# Substitutions in a minibinder against a Fibrella PIN family protein

The target is a putative toxin-antitoxin system toxin component of the PIN family, from Fibrella.

Target sequence: MNSESVGVVIDTNIWVSMAIGSRVVAEQMQTIIQRSDIELYISVELLDELTETLSKQRLQKYLTQERTQSLFDLIWLEAKLIQVNRANTYCRDPKDDFIINLAVEAKAHFIVTGDDDLLVLNPIDQIQVLTLSEVVQRF

Starting binder sequence: MTEEEIREARILTTAKFSLRWDIANGMTPEQLEEIKEYLKENGLEKKIDWLEEQYEEYLEEKKKQ

This is the structural model for those sequences.
Amino acid sequence: MNSESVGVVIDTNIWVSMAIGSRVVAEQMQTIIQRSDIELYISVELLDELTETLSKQRLQKYLTQERTQSLFDLIWLEAKLIQVNRANTYCRDPKDDFIINLAVEAKAHFIVTGDDDLLVLNPIDQIQVLTLSEVVQRF
Amino acid sequence: MTEEEIREARILTTAKFSLRWDIANGMTPEQLEEIKEYLKENGLEKKIDWLEEQYEEYLEEKKKQ
């Protein structure tokens, strides 16, 4: 077991940005995913949100079934599924609480997001809430 | 989570996404049957009723969009 592993939760919108073809996000995510000392965490709630978002008609012009399947294959290969047994409230808009509850349950070190409503909460206990660019610069 | 629970979550997630994707793109009866077969091939035929509930749910969501 790597005693210095760094736990990271990636916000849904960053996964979506990578899937729809953002080259910058894809390159930054590759930097994180390739590190052996980083553990990515997911939950059923995160997967449900991702599934719902990626199936929206307004995104279909950016997606193919192959590209979306490749995203899920990557997630299942690289991330660890965490069962979240908490439902605490943190955000003004409770739709994002599942990200924080996942990070707290998993004892993650970072939440990676571009959402100002999450960024304003930094830090949550020992968890730092940072942009993708900020996290990449740390590694 | 047990290994069985993780395996089931992976299979059900794949099925849910395929269902939502196909509905968004004009699902055929053959495509629905393919998703049901995917569940059967993975030992989850008992989840076919659940899949049909998801199908009806997603159809209602699409009507509201």

All structures and effects described here are computed predictions, and none has been checked by experiment.

## p.Ala9Ser/p.Lys16Leu/p.Trp21Phe

In the binder's first helix, Ala9 grazes target Trp76 and Leu81, Lys16 forms a salt bridge with target Asp48, and Trp21 lies against target Gln60, Leu63, Thr64 and Gln65. What happens when they become serine, leucine and phenylalanine?

Prediction: The variant is expected to reduce affinity, so the starting design remains the running best. No reliable bound arrangement emerges. Removing the charge pair and shrinking the aromatic ring could both contribute.

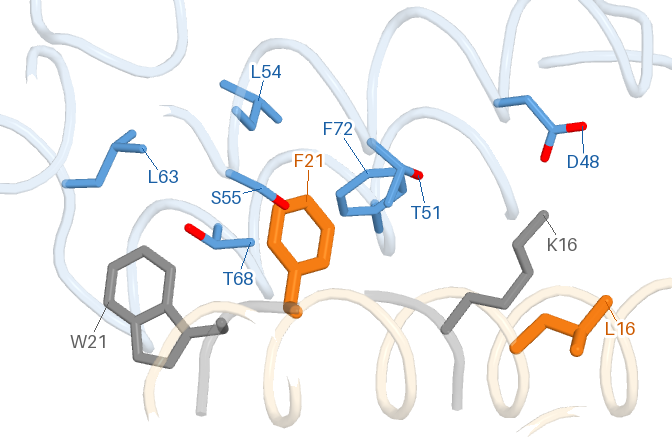
Binder p.Trp21Phe and p.Lys16Leu, with old side chains in gray, new ones in orange, and target residues including Asp48 and Leu63 in blue. Here and below, any dashes link polar atoms that lie close in one sampled model; only those that persist from model to model count as bonds in the text.

## p.Met1His/p.Ala24Tyr/p.Asn25Tyr

Binder Met1, in the opening loop, rests on target Leu81 and Gln83. In the first helix, Ala24 brushes target Ser55 and Gln57, and Asn25 hydrogen-bonds to target Gln60. How do a histidine and two tyrosines fare here?

Prediction: Predicted binding is much weaker, and the variant is dropped. Its position on the target is uncertain. Two adjacent bulky rings may crowd this end of the helix, though replacing methionine could also matter.

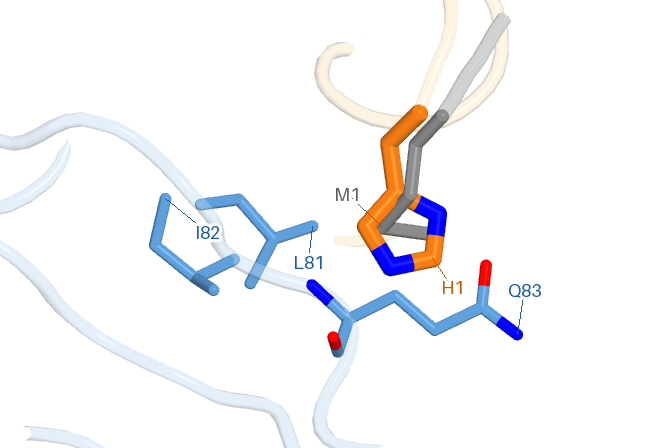
Binder p.Met1His with target Leu81, Ile82 and Gln83.

## p.Thr14Trp/p.Arg20Tyr

Binder Thr14 has no lasting target contact, while Arg20, on the same helix, leans on target Glu52 and Ser55. What if both become aromatic?

Prediction: The pair is expected to enhance affinity and enters the running best. Trp14 reaches target Gln65, Thr68, Gln69 and Phe72, and Tyr20 meets target Thr51 and Glu52. Binder Ile6 picks up target Trp76, while binder Phe17 loses target Thr51. The broad tryptophan ring plausibly covers unused surface on the target helix, but either substitution could supply the gain.

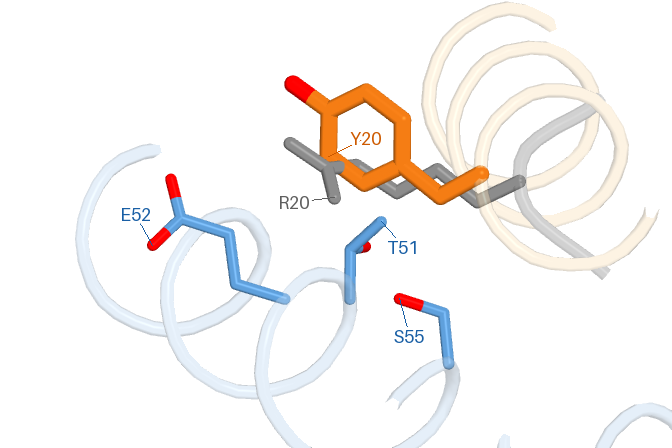
Binder p.Arg20Tyr with target Thr51, Glu52 and Ser55.

## p.Arg10Ile/p.Lys16Arg

In the first helix, binder Arg10 lies against target Trp76, and Lys16 pairs with target Asp48 while touching Thr51. What follows from isoleucine and arginine in their places?

Prediction: A large drop in affinity is expected, with no dependable placement of the binder, and neither substitution is kept. Position 16 stays positive, so lost charge there is not the explanation. Arginine's larger head may fit poorly, or branched isoleucine may be a poor partner for target Trp76.

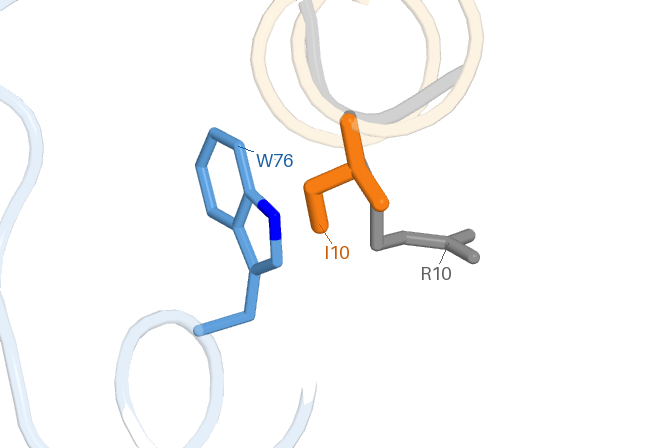
Binder p.Arg10Ile beside target Trp76, overlaid on the earlier design's pose.

## p.Ala9Val

Binder Ala9 only skims target Trp76 and Leu81. What does valine do at this first-helix site?

Prediction: Predicted binding is stronger, and Val9 is carried forward. It nestles against target Val44 and Leu81, while target Trp76 now contacts binder Thr13 instead of Ile6. This lone substitution accounts for the gain, probably by filling a hydrophobic space that alanine leaves open.

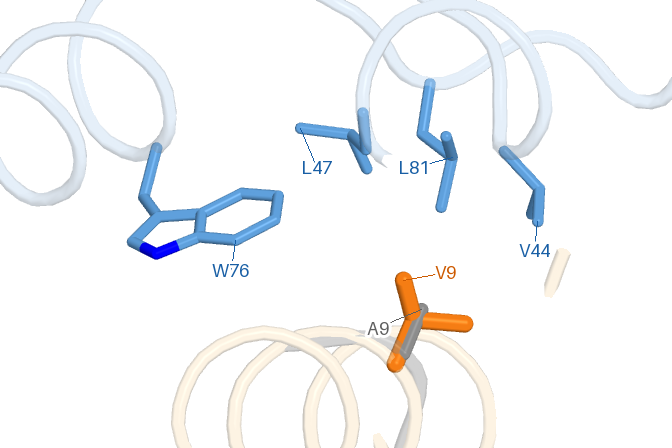
Binder p.Ala9Val with target Val44, Leu47, Trp76 and Leu81.

## p.Trp21Tyr

Late in the first helix, binder Trp21 spans target Gln60, Leu63, Thr64 and Gln65. How does tyrosine compare?

Prediction: It is expected to reduce affinity sharply, so tryptophan stays. Tyr21 retains only target Gln60. Binder Trp14 also loses target Thr68, and binder Phe17 loses target Ser55. A single ring seems too small to cover the target loop around Leu63 and Thr64.

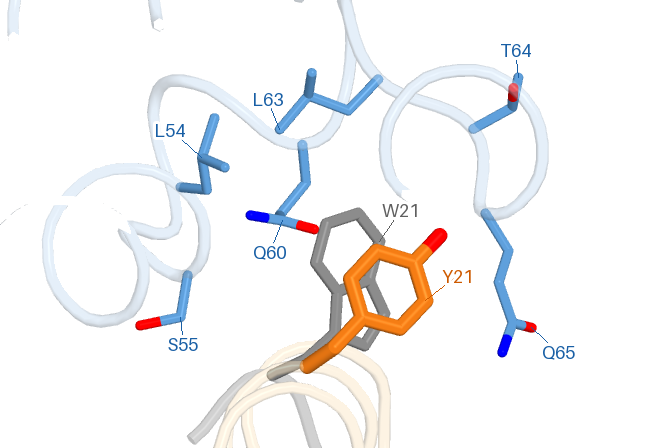
Binder p.Trp21Tyr with target residues including Gln60, Leu63, Thr64 and Gln65.

## p.Arg10Ser/p.Phe17Asp/p.Ser18Thr

Along the binder's first helix, Arg10 contacts target Trp76, Phe17 sits against target Leu54, Ser55 and Thr68, and Ser18 just reaches target Gln65. What is the effect of serine, aspartate and threonine?

Prediction: Computed binding is far weaker, and the running best is unchanged. The variant has no well-defined binding position. Putting a charge where phenylalanine meets a leucine is probably costly, as may be shortening Arg10, but the effects cannot be separated.

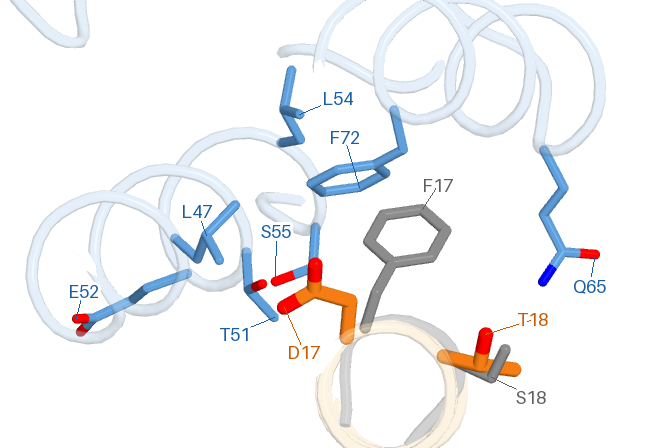
Binder p.Phe17Asp and p.Ser18Thr overlaid on the earlier design's pose, with target residues including Leu54, Ser55 and Gln65.

## p.Asp22Tyr/p.Ile23Gln/p.Asn25Ser

Near the end of the first helix, binder Asp22 and Ile23 make no consistent target contact, and Asn25 hydrogen-bonds to target Gln60. What comes of tyrosine, glutamine and serine here?

Prediction: The variant is expected to enhance affinity and becomes the running best. Tyr22 lies against target Gln65, Gln23 remains unengaged, and Ser25 only grazes target Gln60. Binder Trp21 gains a backbone hydrogen bond with that glutamine, and binder Ala24 settles on target Gln57. Together, these contacts may outweigh the lost asparagine bond.

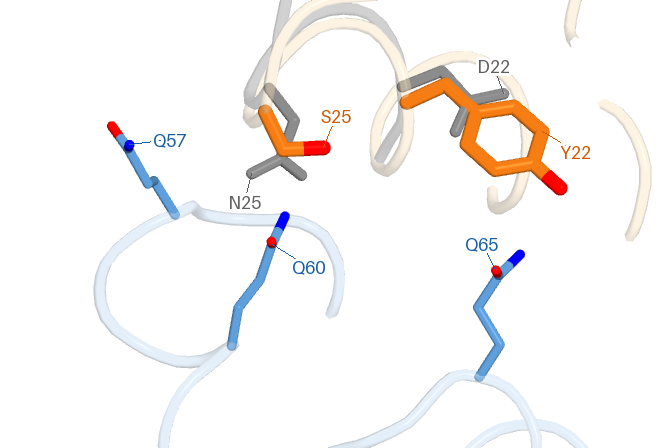
Binder p.Asn25Ser and p.Asp22Tyr with target Gln57, Gln60 and Gln65.

## p.Met1His/p.Phe17Ser

Binder Met1 touches target Leu81 and Gln83, while Phe17, in the middle of the interface, meets target Thr51, Leu54, Ser55, Gln65, Thr68 and Phe72. What if they become histidine and serine?

Prediction: Predicted binding is much weaker, and both are discarded. His1 keeps methionine's partners, adds target Ile82 and hydrogen-bonds to the backbone of target Gln83. Ser17, however, hardly reaches the target, and binder Trp14 loses target Gln65 and Thr68, among other rearrangements. The gap left by the phenyl ring is the likelier cause.

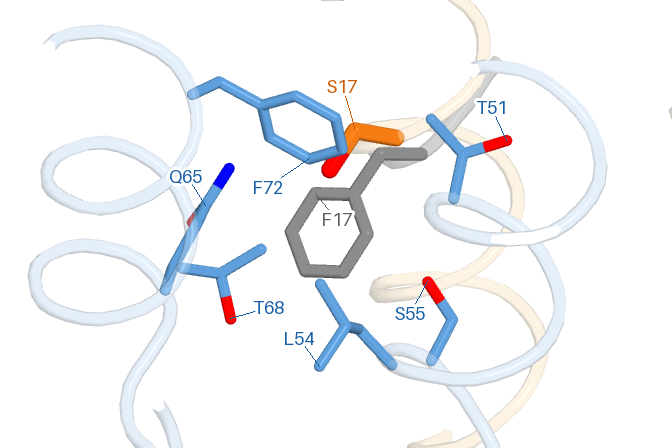
Binder p.Phe17Ser with target residues including Thr51, Leu54, Thr68 and Phe72.

## p.Tyr20Ile

Binder Tyr20 rests on Glu52 in a target helix. How does isoleucine perform instead?

Prediction: This substitution alone is expected to reduce affinity greatly, and Tyr20 is retained. No trustworthy bound structure results. A short, branched, nonpolar side chain may suit this polar patch less well than a long, flat ring with a hydroxyl.

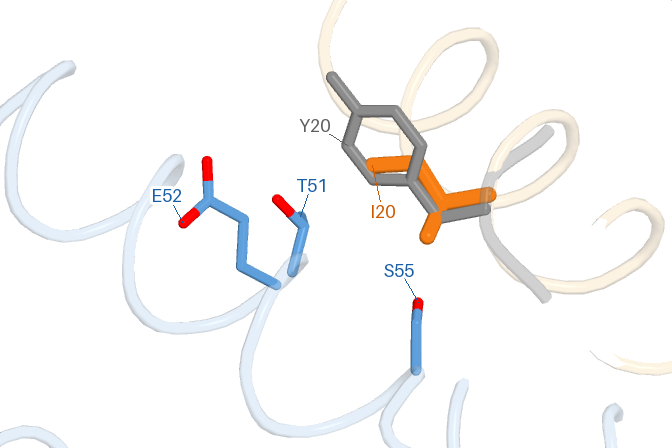
Binder p.Tyr20Ile with target Thr51, Glu52 and Ser55.

## p.Ile11Val/p.Ser18Leu/p.Lys63Ala

Binder Ser18 lightly touches target Gln65, while Ile11 in the first helix and Lys63 in the third have no regular target partner. What happens with valine at 11, leucine at 18 and alanine at 63?

Prediction: Modelled binding is stronger, and all three join the running best. Leu18 presses against target Gln65, and binder Tyr22 now hydrogen-bonds to the same residue, although binder Phe17 loses target Phe72. Val11 and Ala63 remain unengaged. Closer packing around the glutamine is a plausible reason, though indirect effects of the other substitutions are possible.

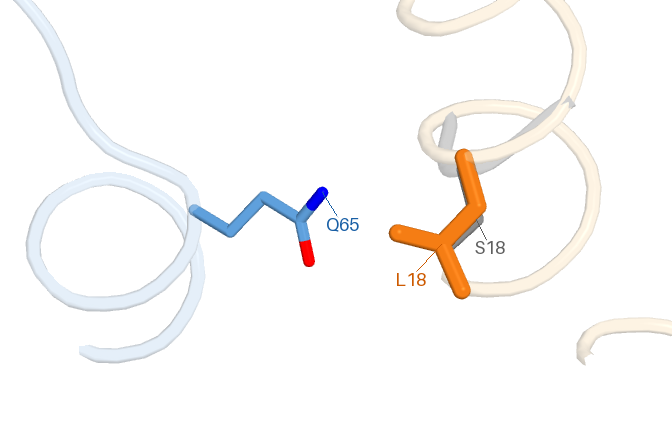
Binder p.Ser18Leu with target Gln65.

## p.Trp14Met/p.Ala24Ser/p.Lys46Arg

Binder Trp14 covers target Gln65, Thr68, Gln69 and Phe72, and Ala24 touches target Gln57. Lys46, in the binder's third helix, has no stable target contact. How do methionine, serine and arginine compare?

Prediction: The variant is expected to reduce affinity and is set aside. Met14 keeps only target Gln69 and Phe72. Ser24 hydrogen-bonds to target Gln60 and the backbone of target Ser55, but binder Trp21 and Tyr22 lose their hydrogen bonds, and binder Leu18 leaves target Gln65. The new polar contacts apparently do not repay these losses.

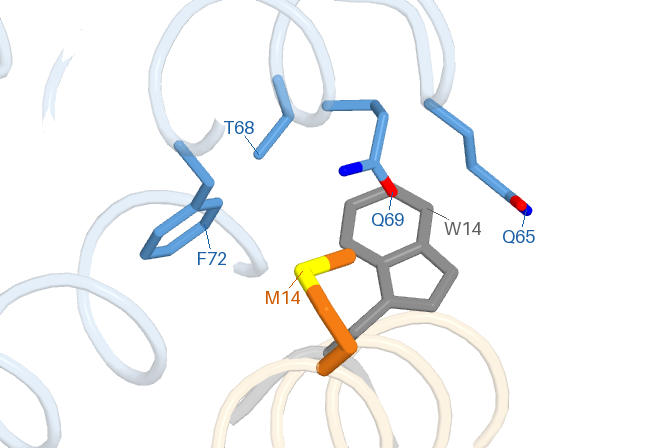
Binder p.Trp14Met with target Gln65, Thr68, Gln69 and Phe72.

## p.Val9Leu/p.Leu18Phe

Binder Val9 sits against target Val44 and Leu81, and binder Leu18 against target Gln65. What does enlarging both side chains do?

Prediction: Expected affinity falls steeply, so the running best stands. Leu9 adds target Leu47 and Trp76, and Phe18 still meets target Gln65. Yet that glutamine loses its contact with binder Trp14 and its hydrogen bond with binder Tyr22, and binder Phe17 loses target Thr51. Extra bulk at either site may keep the helix from seating well.

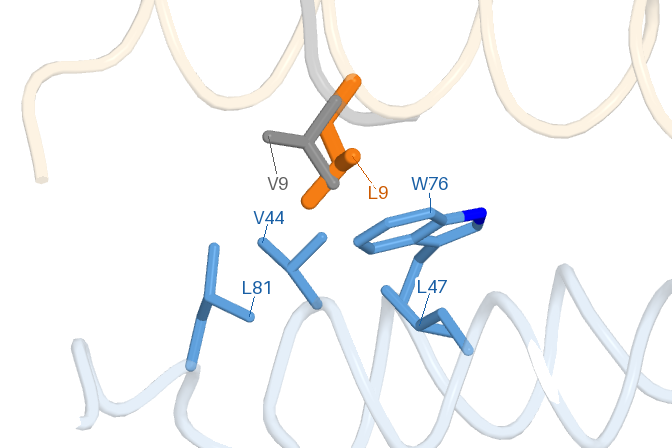
Binder p.Val9Leu with target Val44, Leu47, Trp76 and Leu81.

## p.Val9Ala/p.Tyr20Arg/p.Lys46Arg

Binder Val9 contacts target Val44 and Leu81, Tyr20 contacts target Glu52, and Lys46 has no steady target partner. What if the first two return to their starting identities and the third becomes arginine?

Prediction: Predicted binding is far weaker, and nothing is carried forward. The binder shifts on the target. Ala9 makes no lasting contact, while Arg20 meets target Ser70 and forms a salt bridge with target Asp73. Binder Ile6 and Thr13 lose target Leu81 and Trp76, respectively. The new charge pair seems a poor exchange for the hydrophobic packing.

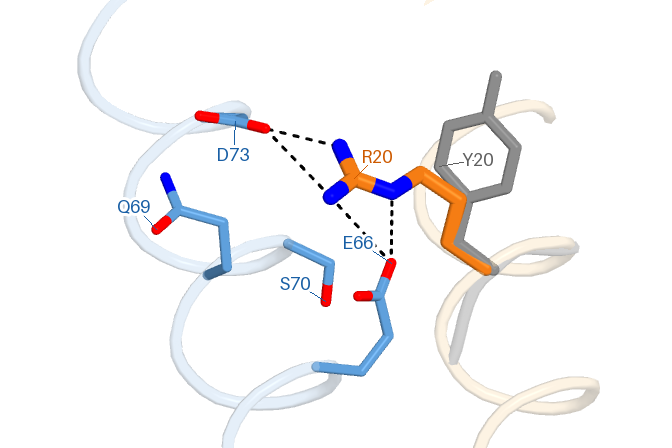
Binder p.Tyr20Arg with target Glu66, Gln69, Ser70 and Asp73, the earlier binder overlaid on the new pose.

## p.Arg10Ala

Binder Arg10 reaches from the first helix to target Trp76. What is the effect of trimming it to alanine?

Prediction: The substitution is expected to reduce affinity greatly, so Arg10 remains. Ala10 still touches target Trp76, and the contacts do not explain the drop. Arginine may offer broader coverage or a cation–π attraction to the ring, which would also fit the isoleucine and serine variants.

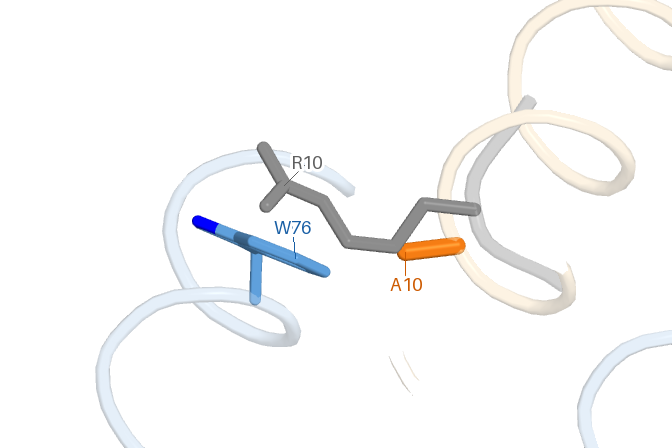
Binder p.Arg10Ala with target Trp76.

## p.Lys16His/p.Leu18Phe/p.Ser25Pro

In the binder's first helix, Lys16 pairs with target Asp48, Leu18 leans on target Gln65, and Ser25 brushes target Gln60. What do histidine, phenylalanine and proline bring?

Prediction: Computed binding is much weaker, without a reliable bound arrangement, and the variant is not kept. Histidine is mostly uncharged at neutral pH, phenylalanine adds bulk, and proline can disrupt a helix. Any of these could be responsible.

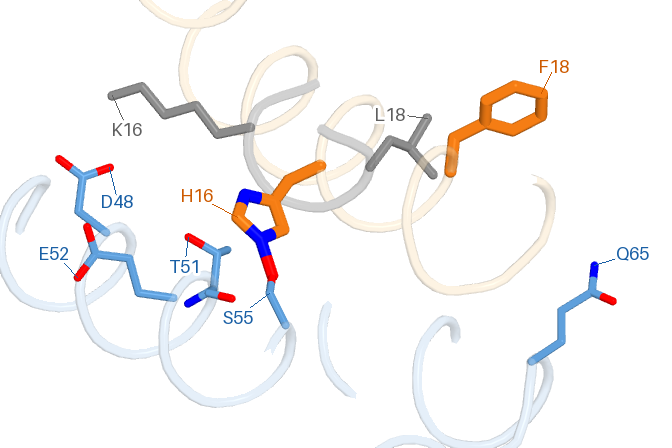
Binder p.Leu18Phe and p.Lys16His with target residues including Asp48 and Gln65.

## The overall best design

The best design carries p.Ala9Val/p.Ile11Val/p.Thr14Trp/p.Ser18Leu/p.Arg20Tyr/p.Asp22Tyr/p.Ile23Gln/p.Asn25Ser/p.Lys63Ala. Its predicted binding is far stronger than that of the starting design, and its interface is modelled with confidence.

Final binder sequence: MTEEEIREVRVLTWAKFLLYWYQASGMTPEQLEEIKEYLKENGLEKKIDWLEEQYEEYLEEKAKQ

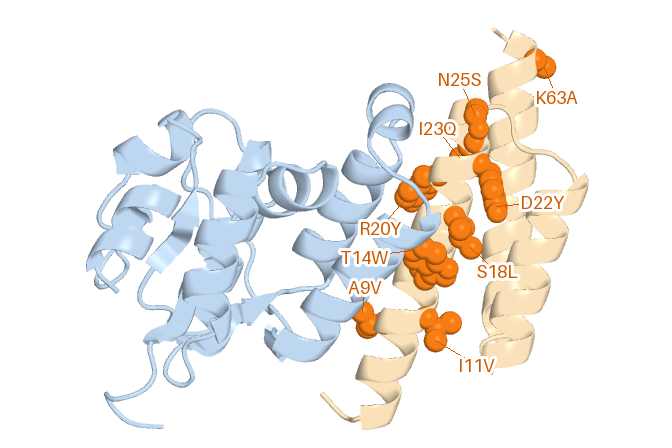
The whole final complex, with the target in pale blue, the binder in pale orange, and side chains that differ from the start as orange spheres.

## What does this target want from a binder?

The predictions favor one long binder helix with a cluster of aromatic residues. Trp14 covers the target helix from Gln65 to Phe72, Phe17 sits among target Thr51, Leu54 and Thr68, Tyr20 rests on target Glu52, and Trp21 spans the target loop around Leu63. Single substitutions support Tyr20 and Trp21 directly, whereas the evidence for Trp14 and Phe17 comes from combined changes.

Toward the binder's N terminus, they favor a modest hydrophobic side chain, Val9, against target Val44 and Leu81, with binder Met1, Ile6 and Thr13 packing nearby. The long side chain of Arg10 is preferred beside target Trp76. Binder Lys16 pairs with target Asp48, and every variant replacing it has weaker predicted binding, though none changes it alone. Farther along, binder Leu18 and Tyr22 give target Gln65 packing and a hydrogen bond, and small Ala24 fits against target Gln57.

The predictions argue against shrinking the aromatic residues or shortening Arg10. Less directly, they disfavor small polar residues at binder position 17, enlarging Val9 and Leu18 together, and bulky rings or proline at position 25. Added hydrogen bonds or salt bridges do not rescue predicted affinity in the variants that give up central packing.